# A nanobody against a DUF5615 protein: strand pairing and side-chain fit

A tryptophan at the very end of the target's chain marks one edge of this site, which also takes in a strand, a tyrosine-bearing loop and short stretches of helix. The target is a DUF5615 domain-containing protein from a Vulcanimicrobiota bacterium, possibly one domain of a larger protein. Every structure and outcome here is a computer prediction, and none has been measured in a lab.

Target sequence: MRLLIDENCAQAELLSRLRAAGHDVETVVAAIGSGARDEDVVSYAVAQRRAIVTKDAADFTELLFGRDDHAGLLLIHEGVHEPRMTAADLARAIENLSAIYPSVDAYVVSLNAFVW

Starting nanobody: QVQLVESGGGLVQAGGSLRLSCAASGLTSRYNDMGWFRQAPGKEREFVAAISYEGRTAYADSVKGRFTISRDNSKNTQYLQMNSLKPEDTAVYYCAALEGRSKYVIIWEVYWGQGTQVTVSS

Predicted starting complex, target first:
Amino acid sequence: MRLLIDENCAQAELLSRLRAAGHDVETVVAAIGSGARDEDVVSYAVAQRRAIVTKDAADFTELLFGRDDHAGLLLIHEGVHEPRMTAADLARAIENLSAIYPSVDAYVVSLNAFVW
Amino acid sequence: QVQLVESGGGLVQAGGSLRLSCAASGLTSRYNDMGWFRQAPGKEREFVAAISYEGRTAYADSVKGRFTISRDNSKNTQYLQMNSLKPEDTAVYYCAALEGRSKYVIIWEVYWGQGTQVTVSS
């Protein structure tokens, strides 16, 4: 998959695992810069046809609500009722998702559902 | 409560055919995708085929041209037609439902069936 990893989940182990699996990975920090506005992240991801991977579900879902021109939004939910996902769990979830969906264009997906 | 019931598994000779069925009940959204996975002894569960609510299909490379997935939305039932079966297709086949929460295709839950054995003898 072509991925854009948000600053809040761009841990080195995740990036290494995704690249070893053959994904085309950019980070928000490397592509746009540290502290990038969510609107700029969305604009870059749409222009570059990259699925956004982020823990910031509320802000990104709001920016993409009702749009069909994006390349996917892959959400990581953390909280009292959601088990914390390791880098290995996240990489596996992305692998499982990509096996099922050749394209995630215009999809909003909870990665938590794809850990098996 | 969501329930997925697989049927149609069994023993078949190489080159033969089987048709798997999976009926889903208890889903709260009609916007659901469905699929099949399989797991052979000593191997990881692997993707076989998926079909969206709108009828778009995806297949693992190992089954393209031999397997056909379809669905009947009125029955919440999906089917896997497996032709030209090979011994390496031997596995437990699991039905899956990927429940969406809105028209924006938010996939929040994946539900699994209990599995049905497919055995292909040489």
């Amino acid at each position: 998959m072509r991925l854009l990893i948000d600053e809040n989940c761009a841990q080195a182990e995740l990036l290494s695992r995704l690249r070893a699996a053959g994904h085309d990975v950019e980070t928000v920090v490397a592509a746009i810069g540290s502290g990038a506005r969510d609107e700029d992240v969305v604009s870059y991801a749409v222009a570059q046809r990259r699925a956004i991977v982020t823990k910031d579900a509320a802000d990104f879902t709001e920016l993409l609500f009702g749009r069909d021109d994006h390349a996917g939004l892959l959400l990581i939910h953390e909280g009292v009722h959601e088990p914390r996902m390791t880098a290995a769990d996240l990489a596996r979830a992305i692998e499982n998702l990509s096996a099922i969906y050749p394209s995630v264009d215009a999809y909003v997906v909870s990665l938590n559902a794809f850990v098996w | 409560q969501v329930q997925l019931v697989e049927s149609g598994g069994g023993l078949v000779q190489a080159g033969g055919s089987l048709r798997l069925s999976c009926a889903a009940s208890g889903l709260t959204s009609r916007y659901n995708d469905m699929g099949w996975f399989r797991q052979a002894p000593g191997k990881e569960r692997e993707f076989v085929a998926a079909i969206s609510y709108e009828g778009r299909t995806a297949y693992a490379d190992s089954v393209k041209g031999r397997f056909t997935i379809s669905r009947d939305n009125s029955k919440n039932t999906q089917y896997l037609q497996m032709n030209s079966l090979k011994p390496e297709d031997t596995a437990v086949y699991y039905c899956a439902a990927l429940e969406g929460r809105s028209k924006y295709v938010i996939i929040w839950e994946v539900y699994w069936g209990q599995g049905t054995q497919v055995t292909v003898s040489s």

Numbering runs sequentially along each chain and follows no antibody scheme. Target residues are labelled as such, and all others are the binder's. At the start, framework residues F37, F47 and W112 cover target A99, I100 and W116, while I107 in the CDR3 loop pairs its backbone with target V108 and S110. Each trial makes its swaps on the running best, initially this nanobody.

## CDR3 and the helix at the target's tail

Should L98->Q/E109->D be avoided, given that L98 rests on target F114 and E109 only grazes target A113?

Yes, predicted binding drops sharply, and no reliable bound structure emerges. A polar glutamine may be a poor partner for the phenylalanine ring, though the shorter acid could contribute.

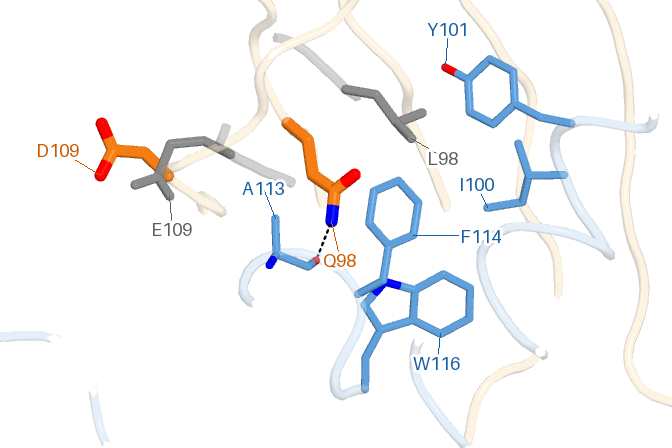
L98->Q/E109->D near target I100, Y101, A113 and F114, with old side chains gray, new ones orange and target residues blue. Here and below, any dashes link polar atoms that lie close in one sampled model; the description keeps to bonds found in a majority of the models.

What happens to predicted binding with A50->L/V105->W, where A50 in CDR2 brushes target I100 and V105 lies against target Y107?

It probably stays level, so neither swap is kept. L50 reaches target I100 and Y101. W105 retains target Y107 and adds a backbone hydrogen bond to target V108, while I107 also meets target Y107. These extra contacts bring no clear predicted gain.

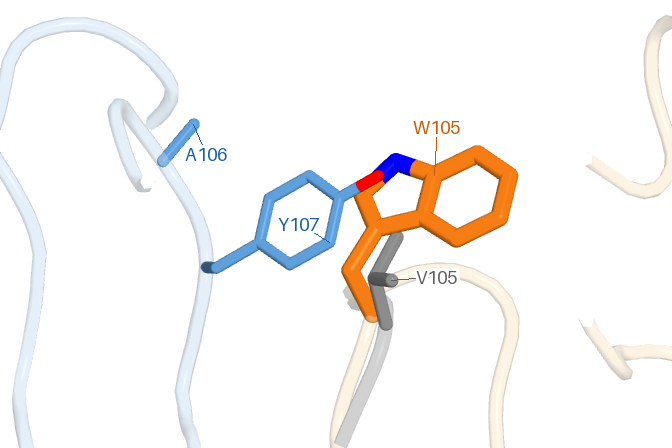
V105->W beside target A106 and Y107.

Is the target expected to be held less tightly after R56->I/A58->V/V110->Y, when R56 hydrogen-bonds to target Y107, A58 touches target P102 and V110 touches target A113?

Yes, less tightly by prediction, with the binder's placement uncertain. Isoleucine cannot make arginine's hydrogen bond, and tyrosine may crowd the helix.

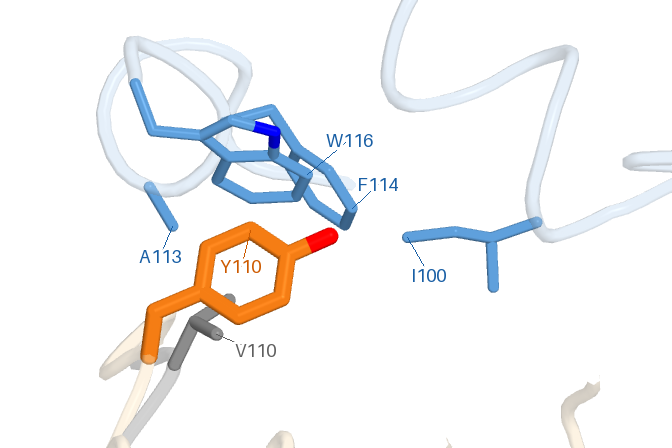
V110->Y near target A113, F114 and W116, with the variant laid onto the earlier design's pose.

Would Y104->F/V110->F be preferred over the running best, whose Y104 leans on target G66 and V110 on target A113?

No, the running best is expected to bind better, and the variant has no dependable pose. A second ring at 110 suggests limited room there, but the loss of the Y104 hydroxyl could also matter.

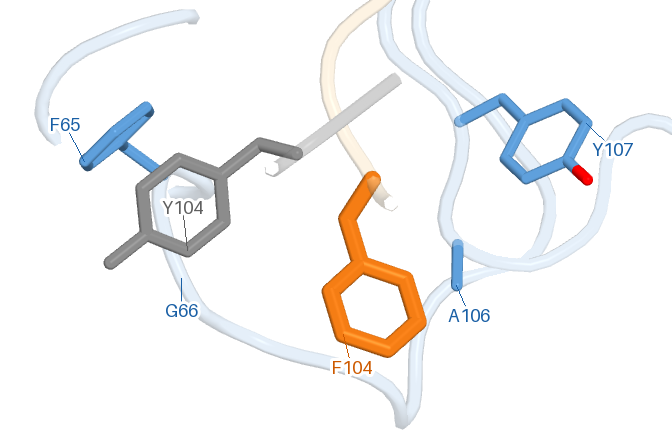
Y104->F near target F65, G66, A106 and Y107.

What is the verdict on L98->N/I107->H/V110->Y, with L98 on target F114, V110 on target A113, and the strand-pairing I107 against target Y101 and F114?

It is predicted to be detrimental, leaving the docking unresolved. Both nonpolar partners of target F114 turn polar, which plausibly spoils that patch, and position 110 again carries a ring.

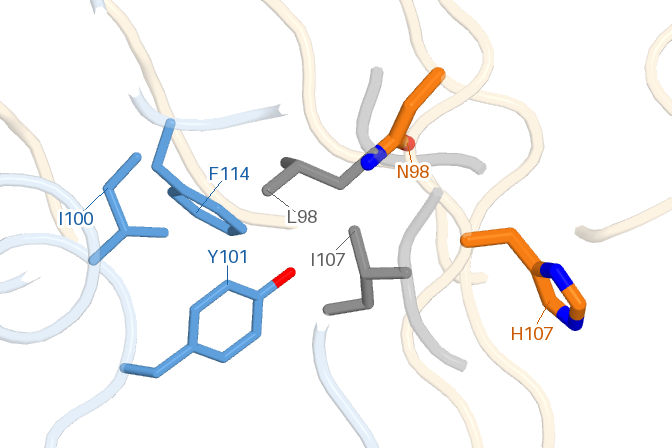
I107->H/L98->N near target I100, Y101 and F114.

## The paired strand and its flanks

Should A50->W/I107->V be avoided, where A50 skims target I100 and I107 packs against target Y101 and F114 while pairing with the strand?

Yes, modelled binding falls, and no clear arrangement appears. Valine may leave a gap, or tryptophan may overfill a position that tolerated leucine.

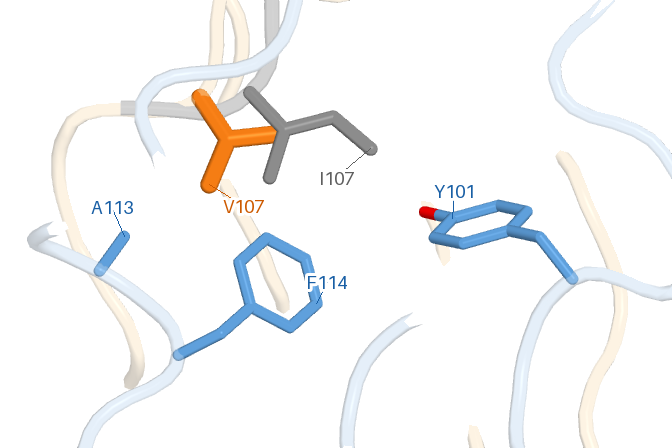
I107->V near target Y101, A113 and F114.

What happens to computed binding with D33->W/Y104->E/I106->V, when D33 in CDR1 hydrogen-bonds to and packs against target Y101, Y104 meets target G66 and I106 meets target V108?

It probably deteriorates greatly, and the binder cannot be placed with confidence. Replacing a small hydrogen-bond acceptor with a bulky ring is one likely cause among the three swaps.

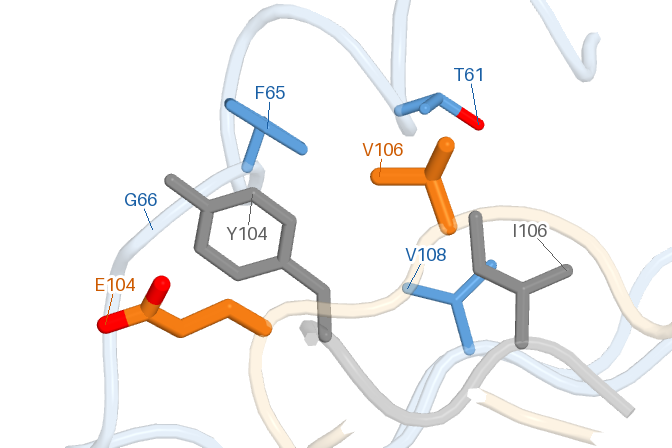
Y104->E/I106->V near target T61, F65, G66 and V108.

Will the modelled grip loosen after R56->Y/I106->L/W108->S, given that R56 bonds to target Y107, I106 touches target V108 and W108 covers target H77 and S110?

Yes, it is predicted to loosen, with no trustworthy pose. Serine gives up tryptophan's broad surface, and leucine is generally less suited to strands than isoleucine; either could count.

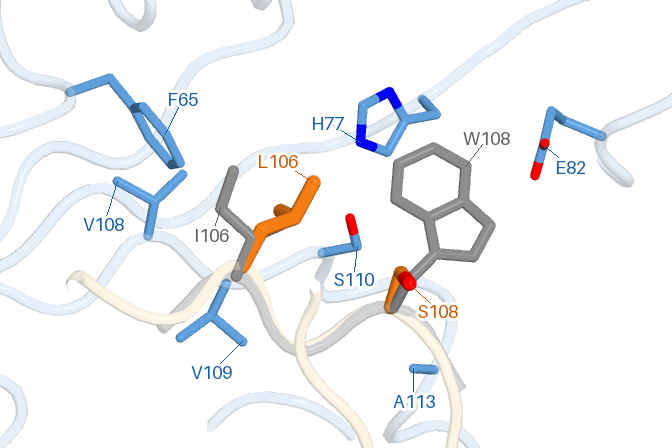
I106->L/W108->S near target H77, V108, V109 and S110.

Would A58->I/Y104->M/E109->W be preferred over the running best, in which A58 touches target P102, Y104 touches target G66 and E109 barely reaches target A113?

No, the prediction favors the running best and leaves the variant's position in doubt. Added bulk at 58 or 109 may be awkward, but the contacts do not identify a cause.

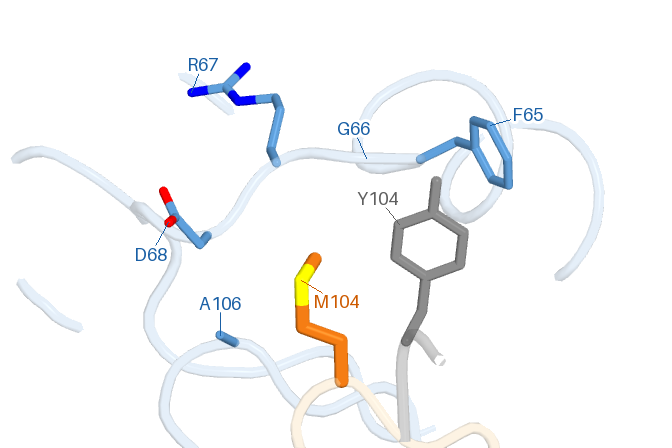
Y104->M near target F65, G66, R67 and D68.

What is the verdict on L98->R/Y104->M/I107->A, where Y104 meets target G66, L98 and I107 share target F114, and I107 also packs on target Y101 and pairs with the strand?

It is detrimental in the model, with no settled complex. Arginine brings charge to a nonpolar patch while alanine removes packing, a likely mismatch.

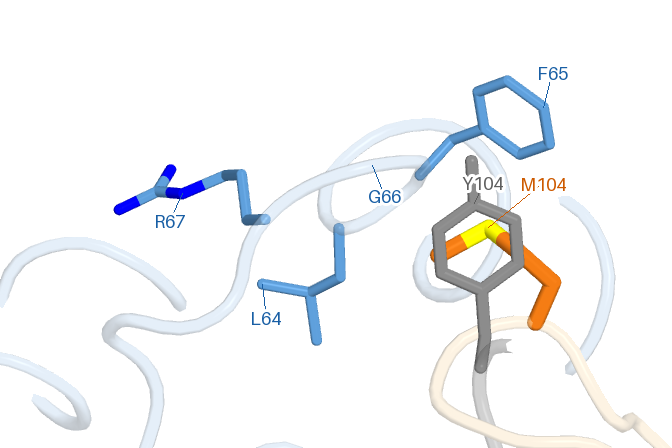
Y104->M near target L64, F65, G66 and R67.

## The loop between the target's tyrosines

Should S52->T/K103->G/V105->K be avoided, when S52 and K103 make no steady contact and V105 rests on target Y107?

No, predicted binding improves greatly, and all three swaps enter the running best. K105 lies along target A106 and Y107 and bonds through its backbone to target V108. T52 grazes target Y107, and G103 has no steady partner.

D33 gains a hydrogen bond to target Y107, I107 trades target Y101 for target Y107 and V109, and Y104 leaves target G66. The loop seems to reseat, perhaps helped by glycine's flexibility. The new backbone bond alone is an unlikely explanation, since W105 made it too.

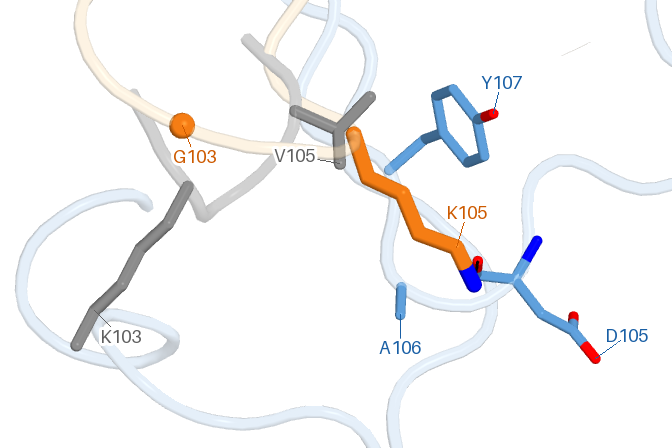
V105->K/K103->G near target D105, A106 and Y107.

What happens to modelled binding with R56->K/L98->P/I106->R, now that L98 packs against target I100, Y101 and F114, while R56 and I106 only brush target Y107 and V108, respectively?

It probably deteriorates steeply, and the pose becomes unreliable. Proline may distort the base of CDR3 and undo leucine's packing, though its effect is not isolated.

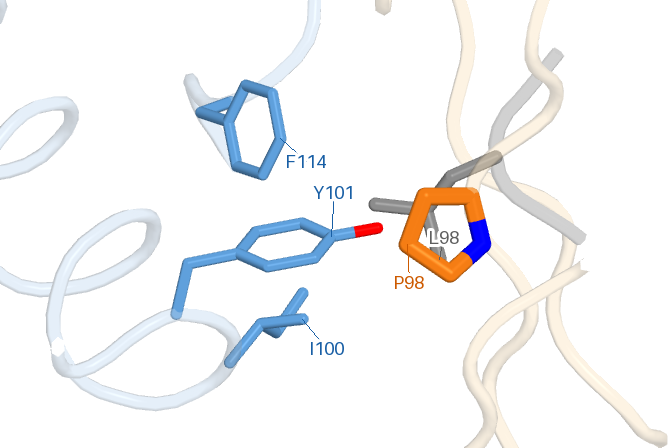
L98->P near target I100, Y101 and F114.

Is the target predicted to be bound less tightly after D33->R/K105->G/E109->R, when D33 bonds to target Y101 and Y107, K105 lines target A106 and Y107 and pairs with target V108, and E109 skims target A113?

Yes, far less tightly by prediction, with no convincing docking. Arginine cannot accept hydrogen bonds from tyrosine hydroxyls as aspartate does, and glycine lacks lysine's packing; both may hurt.

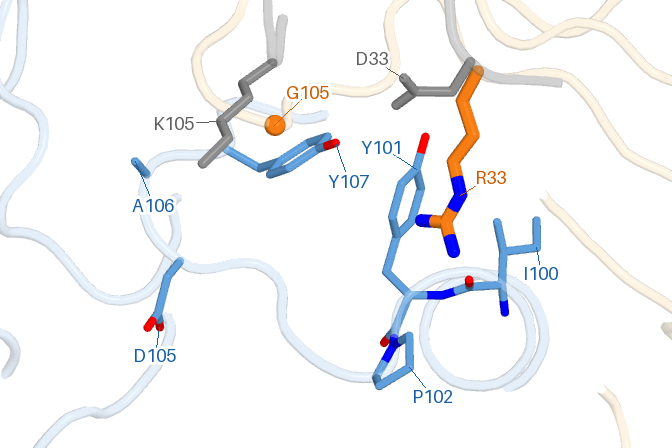
K105->G/D33->R near target Y101, D105, A106 and Y107, with the variant laid onto the earlier design's pose.

Would A50->D/R56->K/I107->L be preferred over the running best, where A50 grazes target I100, R56 grazes target Y107, and I107 sits against target Y107, V109 and F114 within the strand pairing?

No, the running best is expected to bind far better, and the variant finds no definite position. Aspartate may put charge beside a nonpolar residue, and leucine's different branching may fit poorly.

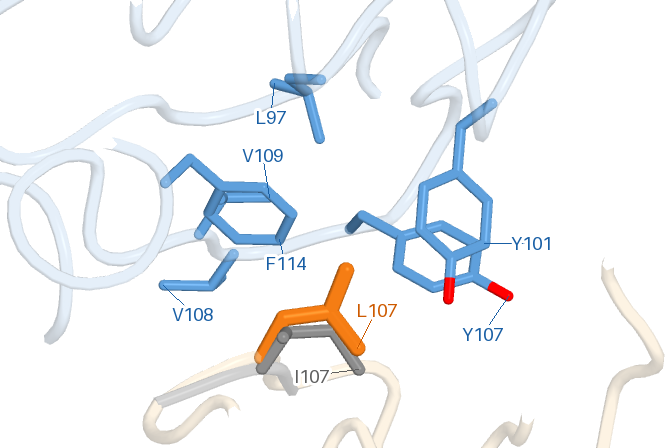
I107->L near target Y101, Y107, V109 and F114.

## The strand's face and the surrounding rim

What is the verdict on K105->G/W108->D/E109->A, with K105 on target A106 and Y107 and paired with target V108, W108 across target L75, H77, V108 and S110, and E109 brushing target A113?

It is predicted to be detrimental. G105 keeps the backbone bond but loses the packing, D108 only skims target S110 and A113, and A109 still brushes target A113. Strand pairing apparently needs support from side chains.

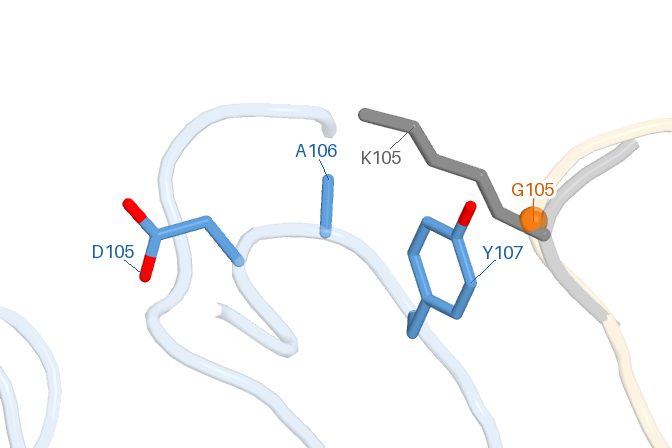
K105->G near target D105, A106 and Y107.

Should L98->I/I106->D be avoided, given that L98 contacts target I100, Y101 and F114 and I106 lightly touches target V108?

Yes, computed binding drops sharply. I98 keeps target I100 and Y101 but misses target F114, and D106 still grazes target V108. I107 regains target Y101, while D33 loses its bond to target Y107. Altered shape at 98, a charge in the strand, or both may unsettle the fit.

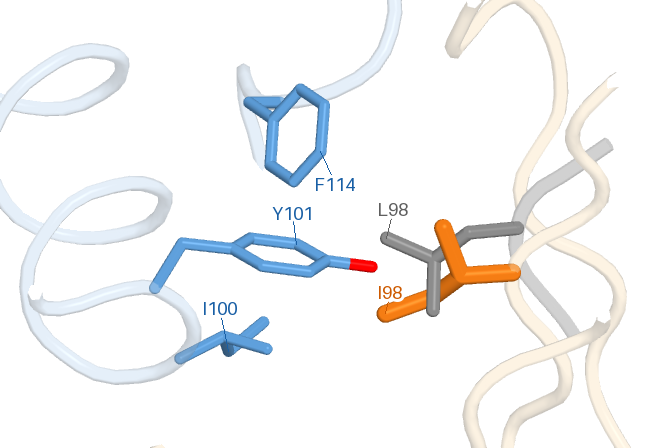
L98->I near target I100, Y101 and F114.

What happens to predicted binding with S102->G/V110->I, where S102 has no steady partner and V110 now packs against target A113, F114 and W116?

It probably improves, and both swaps join the running best. I110 keeps the same partners and G102 has none, so the contacts do not explain the gain. Isoleucine may fill the space better without a ring's bulk, or glycine may relax the loop.

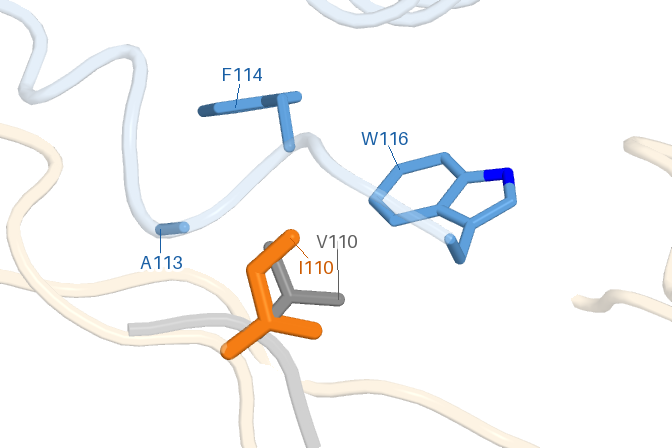
V110->I near target A113, F114 and W116.

Will the computed hold weaken after K105->I/I107->S/W108->L, when K105 and I107 pair with the strand and together cover target A106, Y107, V109 and F114, and W108 covers target L75, V108 and S110?

Yes, it is predicted to weaken greatly, with no credible pose. Serine and leucine both shrink side chains along the strand, probably stripping away much of its packing.

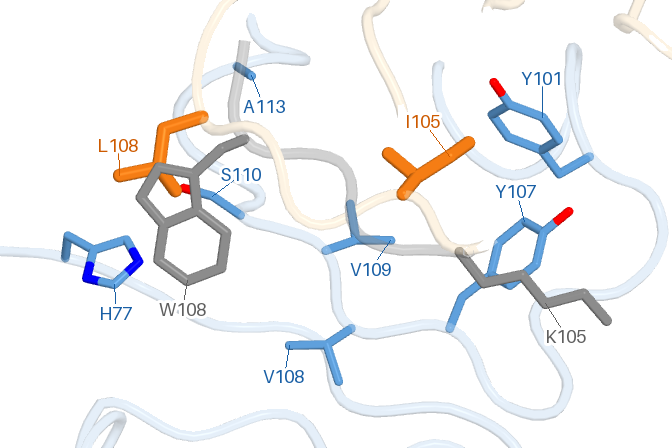
W108->L/K105->I near target H77, Y107, V108, V109 and S110.

Would E54->D/A58->N/R101->S be preferred over the running best, in which A58 touches target P102 and neither E54 nor R101 makes steady contact?

Yes, it is expected to bind better, and all three swaps are kept. N58 stays against target P102 and hydrogen-bonds to the backbone of target A99 and I100, while K105 gains a bond to the backbone of target D105. An amide suits exposed backbone at a helix end, making N58 a plausible contributor. D54 and S101 have no steady contacts but could act indirectly.

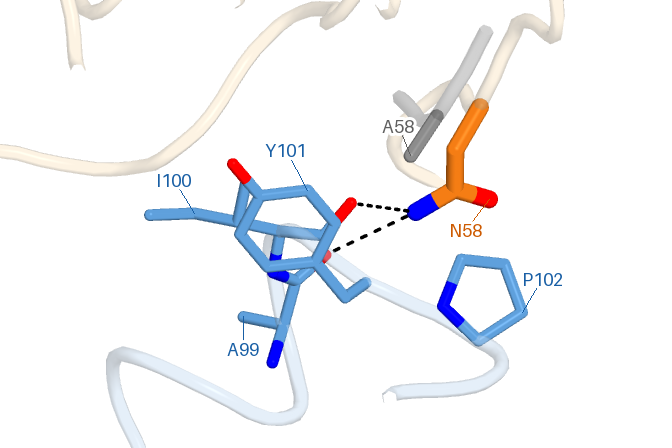
A58->N near target A99, I100, Y101 and P102.

## What this target wants from a binder

The best design overall carries S52->T/E54->D/A58->N/R101->S/S102->G/K103->G/V105->K/V110->I. It is predicted to bind far better than the start, with a confidently modelled interface.

Final nanobody: QVQLVESGGGLVQAGGSLRLSCAASGLTSRYNDMGWFRQAPGKEREFVAAITYDGRTNYADSVKGRFTISRDNSKNTQYLQMNSLKPEDTAVYYCAALEGSGGYKIIWEIYWGQGTQVTVSS

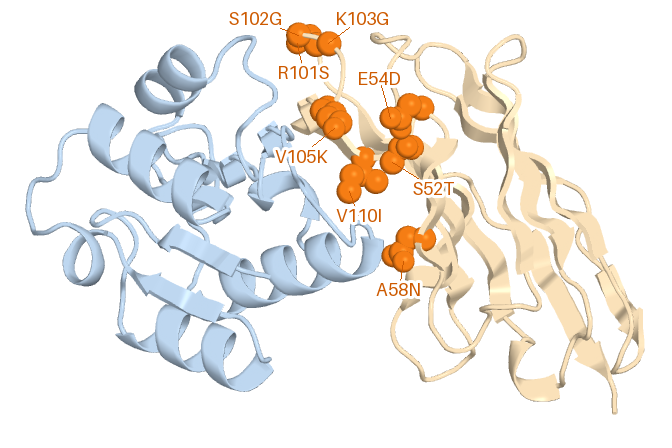
The whole final complex, with the target pale blue, the binder pale orange and side chains that differ from the start as orange spheres.

The predictions favor a CDR3 that pairs with target V108 and S110 through the backbones of K105 and I107, backed by close packing. That means a long lysine at 105 along target A106 and Y107, isoleucine at 106 and 107, and a broad tryptophan at 108 over target L75, H77 and the strand. Around target F114 they favor leucine at 98 and a medium aliphatic side chain at 110.

Small polar groups suit the tyrosine loop: D33 for target Y101 and Y107, and N58 for the backbone of target A99 and I100. The framework aromatics F37, F47 and W112 remain against target A99, I100 and W116, though no trial tests them.

Since swaps always came in groups, the warnings are inferences. The predictions argue against rings at 110, large residues at 33, small or polar residues at 107 and 108, and replacing L98 or I107, even with a close relative.